# Side-chain replacements in a minibinder for a Puniceibacterium heat shock protein

The surface covered by the binder combines a short helix, neighboring strands and several loops, with aromatic side chains set among charged ones. It belongs to a heat shock protein from Puniceibacterium sp. IMCC21224, and the binder is a 64-residue design that meets it with two helices. Every structure here is a prediction, and every binding outcome is computed from those structures, not measured.

Target sequence: MWRALFLCSLMLSACAADETVFSYGAGERTWELQAVNGAPFPAKVALMFPRPGRIEGQGPCNRFSAAQRVPYPWFEAGPLIVTRLSCPDQQAEAQFLDLLSRMELARVDGDRLILSVWDGDELVFILRPDD

Starting binder: GLSPEQRRLIRRERRELEREMRELARKARSFPGLTRDERARLLEYISLMYKAAFEQFKAEVAAQ

The predicted pose of the binder on its target:
Amino acid sequence: MWRALFLCSLMLSACAADETVFSYGAGERTWELQAVNGAPFPAKVALMFPRPGRIEGQGPCNRFSAAQRVPYPWFEAGPLIVTRLSCPDQQAEAQFLDLLSRMELARVDGDRLILSVWDGDELVFILRPDD
Amino acid sequence: GLSPEQRRLIRRERRELEREMRELARKARSFPGLTRDERARLLEYISLMYKAAFEQFKAEVAAQ
């Protein structure tokens, strides 16, 4: 009959749940950059995790994307793909993208996303209110 | 400024702490009976604990 009762029991282990930051509170939300090393950042940056294993975002000038496949609480942006528009904030954008490419740790704490390295730099994002 | 020797000690300690953190996080991830939220809090705690240990070590080296 129509119901080949799910052989999902054998495939559940093969369908292991996502362990990236996406599944630990960051997924399908928009995160707005609030601070770099405790100081307000002088340009608008939005960061998103549209699906497991992916980063997408909007800097003041350009859109960017990368892979993100390491498990939470680690963080690693793969090679960034960035559009090539110019604007007044392009130097701040370059600083942000450089920092993002070097982040090693993620923490999702309610409405805050914190990206950091072991030694020094920290990016703090705040959850964008729903539209 | 830190001396070259102090910088070597700090790099070595970071590698050791990072290795230990990965091992403990792997165990936490496979621990049965945790909800996703409980596992998230445990992994966050592990991360914060090892970062704090590293900051303490750097402070001790700098005080020498």
């Amino acid at each position: 009959m129509w119901r080949a009762l799910f052989l999902c029991s054998l495939m559940l282990s093969a369908c292991a749940a996502d362990e990236t930051v996406f599944s630990y509170g960051a997924g399908e939300r928009t995160w707005e950059l609030q601070a770099v090393n405790g100081a307000p950042f002088p340009a608008k940056v939005a960061l998103m995790f549209p699906r497991p294993g992916r980063i997408e975002g909007q800097g003041p000038c350009n859109r960017f994307s990368a892979a993100q496949r390491v498990p939470y609480p680690w963080f690693e942006a793969g090679p960034l793909i960035v559009t090539r528009l110019s604007c007044p904030d392009q130097q701040a954008e370059a600083q942000f993208l450089d920092l993002l490419s070097r982040m090693e740790l993620a923490r999702v704490d309610g409405d805050r996303l914190i990206l950091s390295v072991w030694d020094g730099d920290e990016l703090v994002f705040i959850l964008r209110p729903d539209d | 400024g830190l001396s070259p020797e102090q910088r070597r000690l700090i790099r070595r300690e970071r590698r050791e702490l990072e290795r230990e953190m990965r091992e403990l996080a792997r165990k936490a991830r496979s621990f049965p009976g945790l909800t996703r939220d409980e596992r998230a809090r445990l992994l966050e705690y592990i991360s914060l604990m090892y970062k704090a240990a590293f900051e303490q070590f750097k402070a001790e080296v700098a005080a020498q």

At the outset, the binder's first helix lies along target W118 and W74. Its second runs from target D18, E19 and Y24, past P73 and R107, to W118 and D119. Each variant is built on and compared with the reference, meaning the best design so far. All replacements are in the binder.

## S47G

Replacing S47 with glycine is predicted to be deleterious. The serine, in the second helix, rests against target P73, which glycine hardly reaches. Binder R39 also loses its salt bridge to target E19, and binder K51 its hydrogen bond to target S116. A small cavity or a more flexible helix could be responsible. The starting design remains the reference.

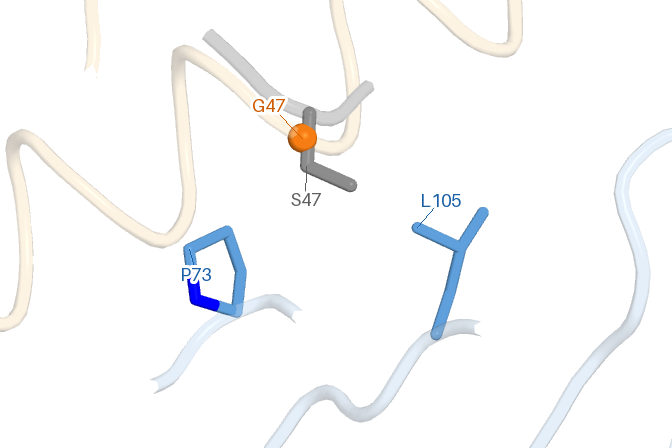
S47G beside target P73 and L105, with the old side chain in gray, the new one in orange and target residues in blue. Each close-up shows one of several predicted models, with close polar atoms joined by dashes; the text counts only contacts that most of the models share.

## R22I, R39S and K58Y

With R22I, R39S and K58Y together, computed binding goes down sharply. In the reference, binder R22 leans on target W74, R39 bonds to target E19 and Y24, and K58 pairs with target D119. The new side chains cannot form salt bridges, but the variant has no reliable placement on the target, so the responsible replacement is unknown. None is kept.

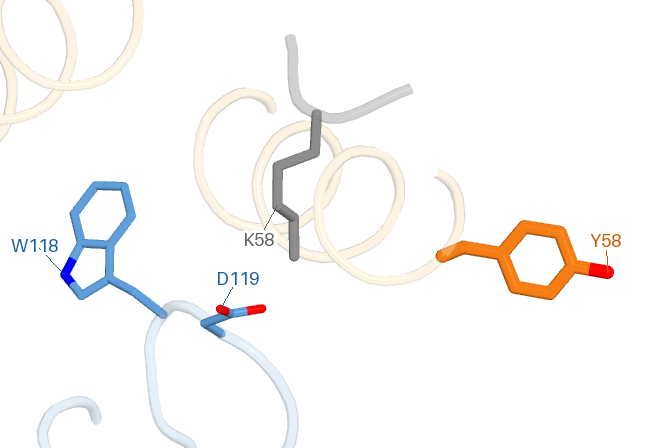
K58Y near target W118 and D119, with the variant laid onto the reference pose.

## L17F and R29W

The pair L17F and R29W is predicted to impair binding severely. In the first helix, L17 contacts target W118, while R29 lies against target E19 and P71 and hydrogen-bonds to the Y72 backbone. Bulky rings may fit these sites poorly, though the model is too uncertain to show how. The reference stands.

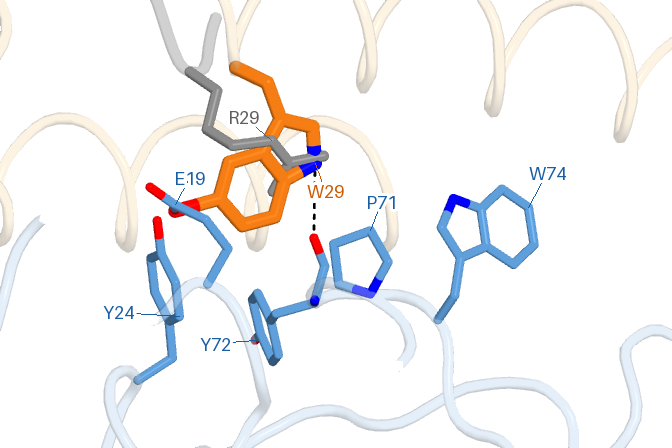
R29W among target E19, Y24, P71, Y72 and W74.

## R36P, E44A and Q56A

The modelled interface deteriorates greatly with R36P, E44A and Q56A. Binder R36, early in the second helix, bonds to target E19 and the D18 backbone and rests on Y24; proline keeps none of this. Alanine at 44 still touches target R107 but gives up the salt bridge, and position 56 has no stable contact either way. Binder R39 and K51 lose bonds too. The lost polar links probably add up, and the variant is dropped.

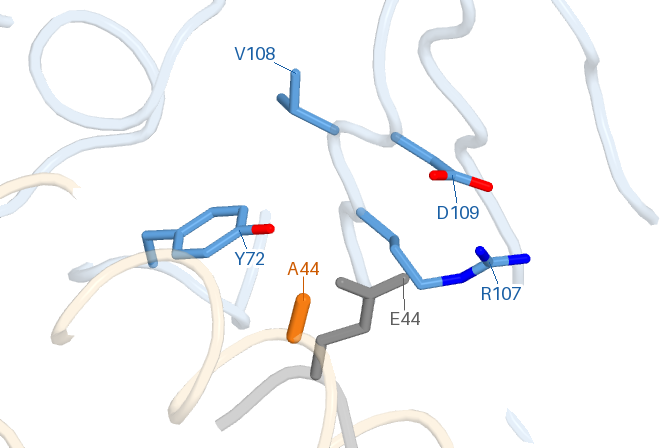
E44A beside target Y72, R107, V108 and D109.

## R14H and E44D

Combining R14H and E44D is predicted to be beneficial. Histidine at 14, in the first helix, stays against target W118 but loses arginine's salt bridge to target E104. The shorter aspartate at 44 trades the salt bridge with target R107 for a hydrogen bond to target Y72, touches both, and avoids glutamate's close approach to the similarly charged target D109. That may be a better home for an acid, although either replacement could supply the gain. This variant becomes the reference.

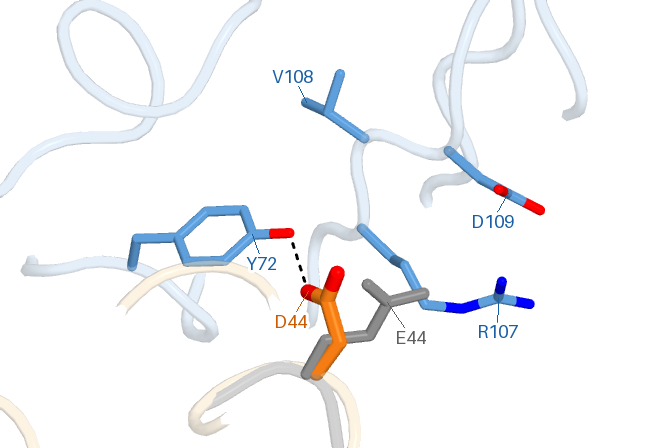
E44D beside target Y72, R107, V108 and D109.

## H14F and E18Y

Computed binding falls steeply with H14F and E18Y. Both binder positions border target W118 in the reference. Two larger rings might crowd that tryptophan or remove useful polar groups, but no dependable complex emerges to settle the matter. Both are discarded.

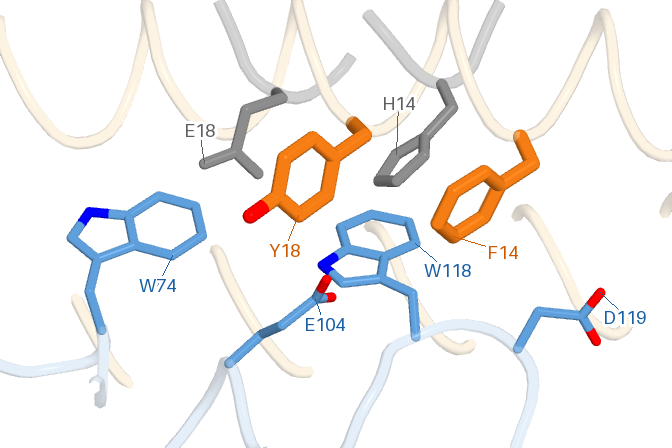
E18Y and H14F near target W74, E104, W118 and D119.

## R36H, Y50I and E55Y

Taken together, R36H, Y50I and E55Y are predicted to be about neutral. Histidine at 36 stays on target Y24 and hydrogen-bonds to the S23 backbone in place of arginine's links to D18 and E19, while binder R29 gains a salt bridge to E19. Isoleucine at 50 preserves contact with target W118. Tyrosine at 55 bonds to the W118 backbone and removes an acid near target D119. Gains and losses may cancel, and the reference is unchanged.

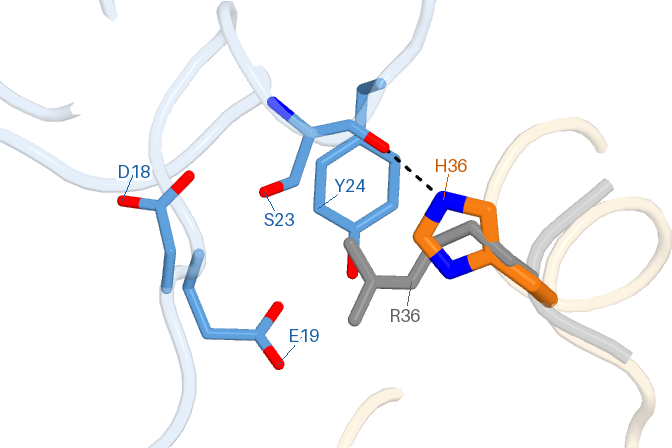
R36H beside target D18, E19, S23 and Y24.

## M21A

M21A leaves computed binding essentially level. Like methionine, alanine at this first-helix position touches target W74 and W118. Binder K51 shifts from target L105 toward W118 and the V117 backbone. The long methionine side chain seems dispensable, but without a gain the reference keeps it.

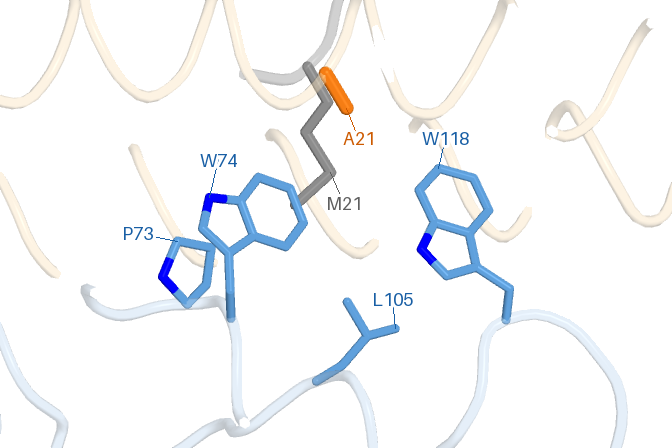
M21A among target P73, W74, L105 and W118.

## E18S and R36S

E18S with R36S is predicted to be strongly deleterious. Binder E18 lies against target W118, whereas serine only grazes it and W74. Serine at 36 has no lasting hold on target D18, E19 or Y24, and binder A25 leaves target W74. Short side chains appear to lack the reach needed at one or both sites. Neither is retained.

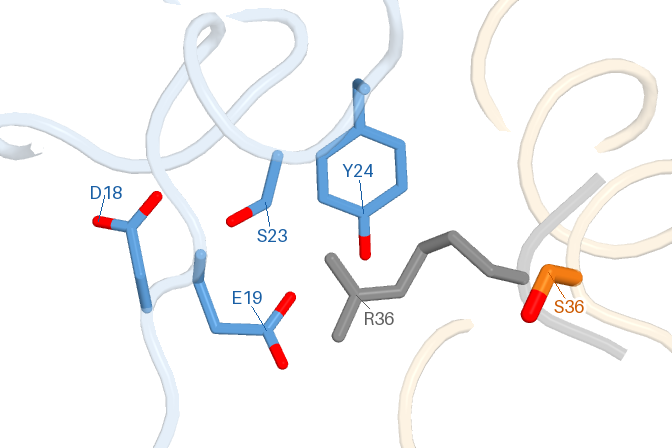
R36S near target D18, E19, S23 and Y24.

## K58A

The modelled interface improves with K58A. Lysine, late in the second helix, forms a salt bridge with target D119, while alanine makes no persistent contact. The hydrogen bond from binder K51 to target S116 also disappears, as does the close approach of binder E55 to D119. Relief of that repulsion may help, but the contacts do not clearly explain the gain. K58A joins the reference.

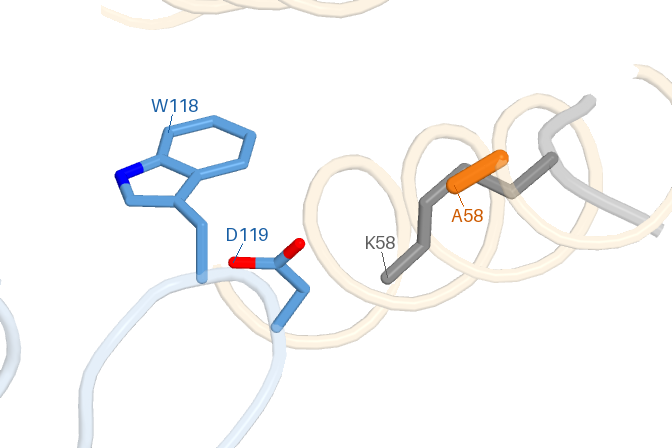
K58A near target W118 and D119.

## H14F, D44W and L48Q

A large drop in computed binding follows H14F, D44W and L48Q. In the reference, binder H14 touches target W118, D44 hydrogen-bonds to target Y72, and D44 and L48 both contact target R107. The variant cannot be positioned with confidence. Both variants carrying H14F fare badly, but it is never tested alone, and bulk at 44 or polarity at 48 could also be harmful. The reference is retained.

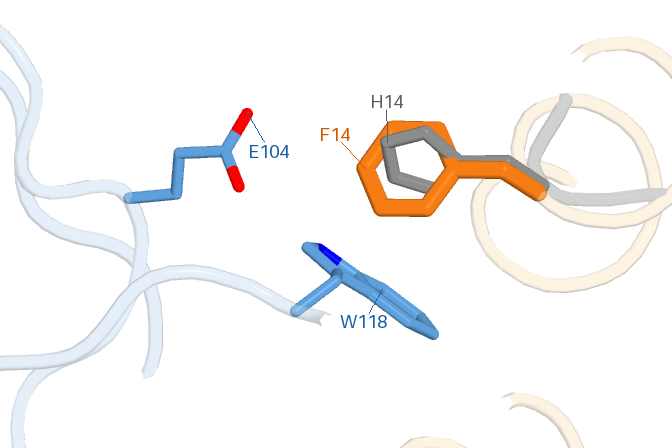
H14F near target E104 and W118, with the variant laid onto the reference pose.

## R36E

On its own, R36E is predicted to impair binding greatly. Binder R36 engages target D18, E19 and Y24, and with glutamate the model finds no convincing arrangement. The likely cause is repulsion from a negative charge placed beside an acidic loop. Arginine stays in the reference.

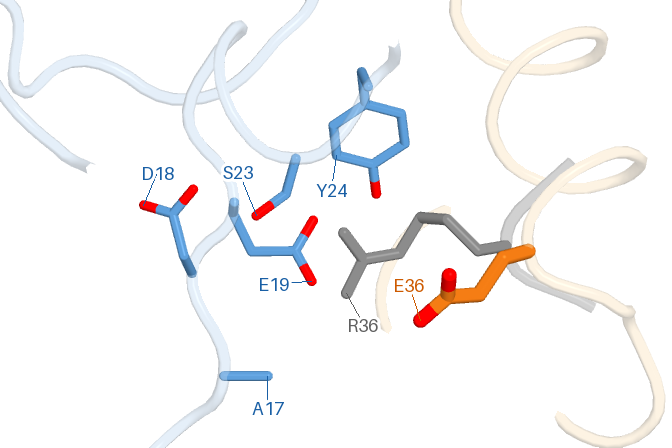
R36E near target A17, D18, E19, S23 and Y24, with the variant laid onto the reference pose.

## P4R, M21K and R36E

Under P4R, M21K and R36E, the modelled interface deteriorates markedly. Binder P4 has no regular target contact, and M21 sits against target W74 and W118, where a charge could be costly. The pose is again uncertain. Since R36E alone suffices for such a loss, little can be learned about the other two, and all are set aside.

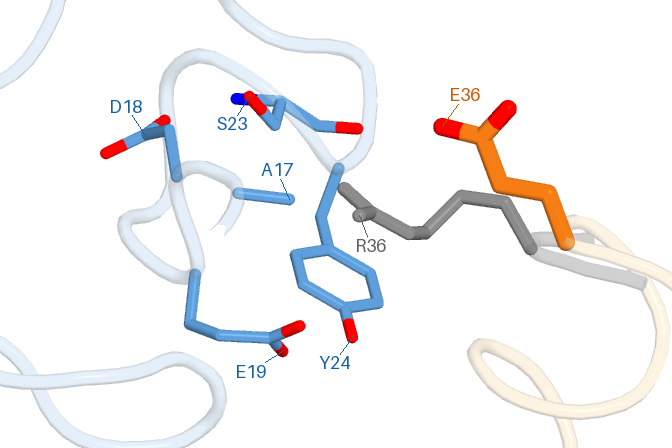
R36E and the target's A17, D18, E19, S23 and Y24, with the variant overlaid on the reference pose.

## M21W, S47F and K51I

Computed binding goes far down with M21W, S47F and K51I. Tryptophan at 21 leaves target W74 and phenylalanine at 47 leaves target P73, both now meeting target L105 and W118. Isoleucine at 51 keeps W118 but loses L105. Binder L17 comes off W118, and binder E18 loses hydrogen bonds to both target tryptophans. The added bulk seems to push the helices out of position. The reference holds.

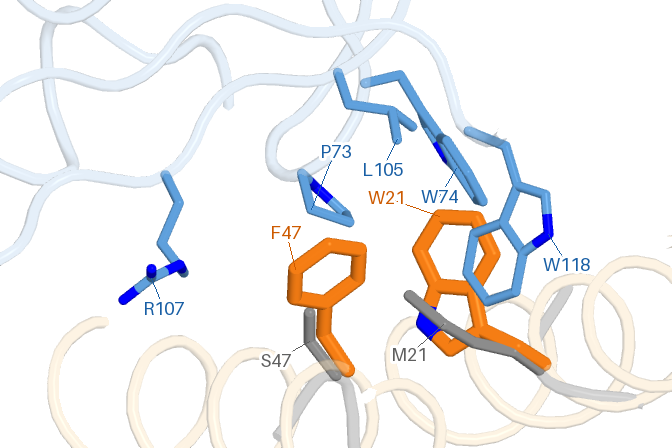
M21W and S47F near target P73, W74, L105, R107 and W118, with the old binder laid onto the new pose.

## R36Y, A40G and E55Q

The set R36Y, A40G and E55Q is predicted to improve binding. Tyrosine at 36 gives up the salt bridge to target E19 but keeps the hydrogen bond to the D18 backbone and lies against S23 and Y24. Glycine at 40 has only a faint hold on target Y24, perhaps leaving room for the ring. Glutamine at 55 bonds to the target W118 backbone and sits against D119 without a negative charge. Binder K51 regains target S116, while binder E18 loses its hydrogen bond to W118. The individual contributions are unresolved, and all three enter the reference.

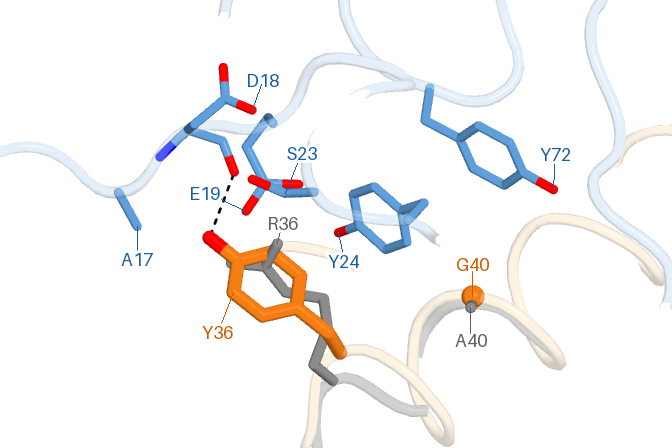
R36Y and A40G near target A17, D18, E19, S23, Y24 and Y72.

## Y36P and Q55E

Y36P plus Q55E is predicted to be highly deleterious. Proline at 36 loses the target D18 backbone bond and scarcely meets Y24. Glutamate at 55 loses the target W118 backbone bond and puts a negative charge near D119, and binder K51 releases target S116. Both ends of the second helix's footprint appear to suffer, so the reference is kept.

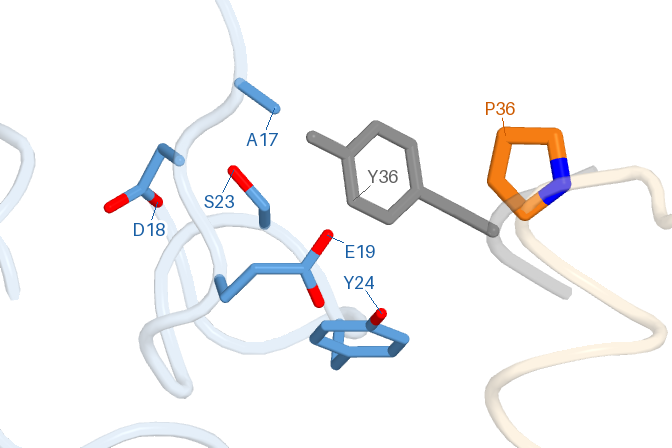
Y36P near target A17, D18, E19, S23 and Y24.

## R39Y and L43Q

With R39Y and L43Q, computed binding declines heavily. Binder R39 bonds to target E19 and Y24, and binder L43 nestles among target Y24, Y72 and P73. Losing the positive charge or making that hydrophobic contact polar could each hurt, but no trustworthy pose is available to check. Neither is adopted.

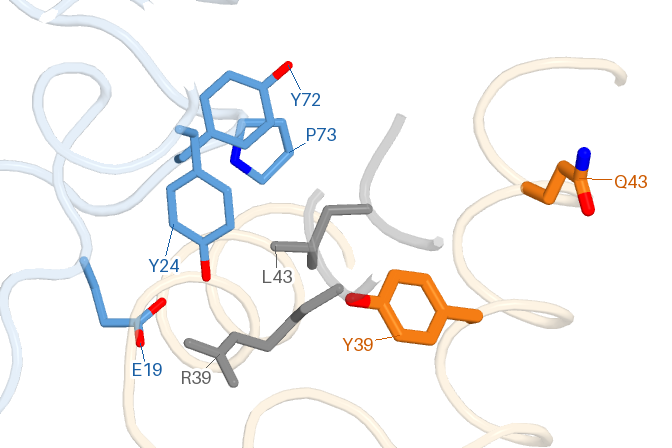
R39Y and L43Q near target E19, Y24, Y72 and P73, with the variant laid onto the reference pose.

## The resulting design

The best design carries R14H, R36Y, A40G, E44D, E55Q and K58A. Its interface is modelled with confidence, and its predicted binding is far better than that of the start.

Final binder: GLSPEQRRLIRREHRELEREMRELARKARSFPGLTYDERGRLLDYISLMYKAAFQQFAAEVAAQ

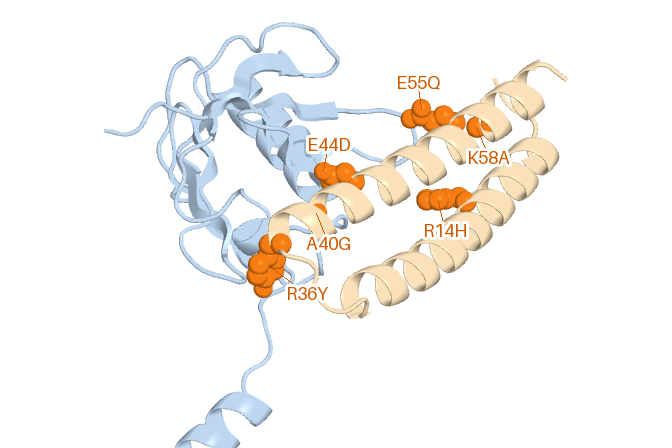
The final complex, with the target in pale blue, the binder in pale orange and side chains that differ from the start as orange spheres.

## What the predictions favor on this target

Around target W118 and W74, the predictions favor a close fit from binder H14, L17, E18, M21, R22, A25, Y50, K51 and F54. Position 21 tolerates alanine. Variants adding large rings at 14, 17, 18 or 21 all score as much poorer predicted binders, though always with other replacements present.

At the target's D18, E19 and Y24 patch, binder position 36 does best with a side chain that both covers Y24 and hydrogen-bonds to nearby backbone, as tyrosine, arginine and histidine do. Glutamate is the clearest thing to avoid there, and variants with proline or serine also fare poorly. The best design keeps binder R29 and R39 near target E19, and hydrophobic L43 against target Y24, Y72 and P73.

Along the rest of the second helix, the models favor serine over glycine at 47 beside target P73. The best design also has a short acid at 44 bonded to target Y72, leucine at 48 against target R107, and neutral glutamine at 55 beside target D119. Salt bridges need not all be preserved, since alanine outperforms lysine at 58. Overall, the predictions favor snug packing on the target's aromatic residues and hydrogen bonds to its loop backbones, with binder acids kept away from target D18, E19 and D119.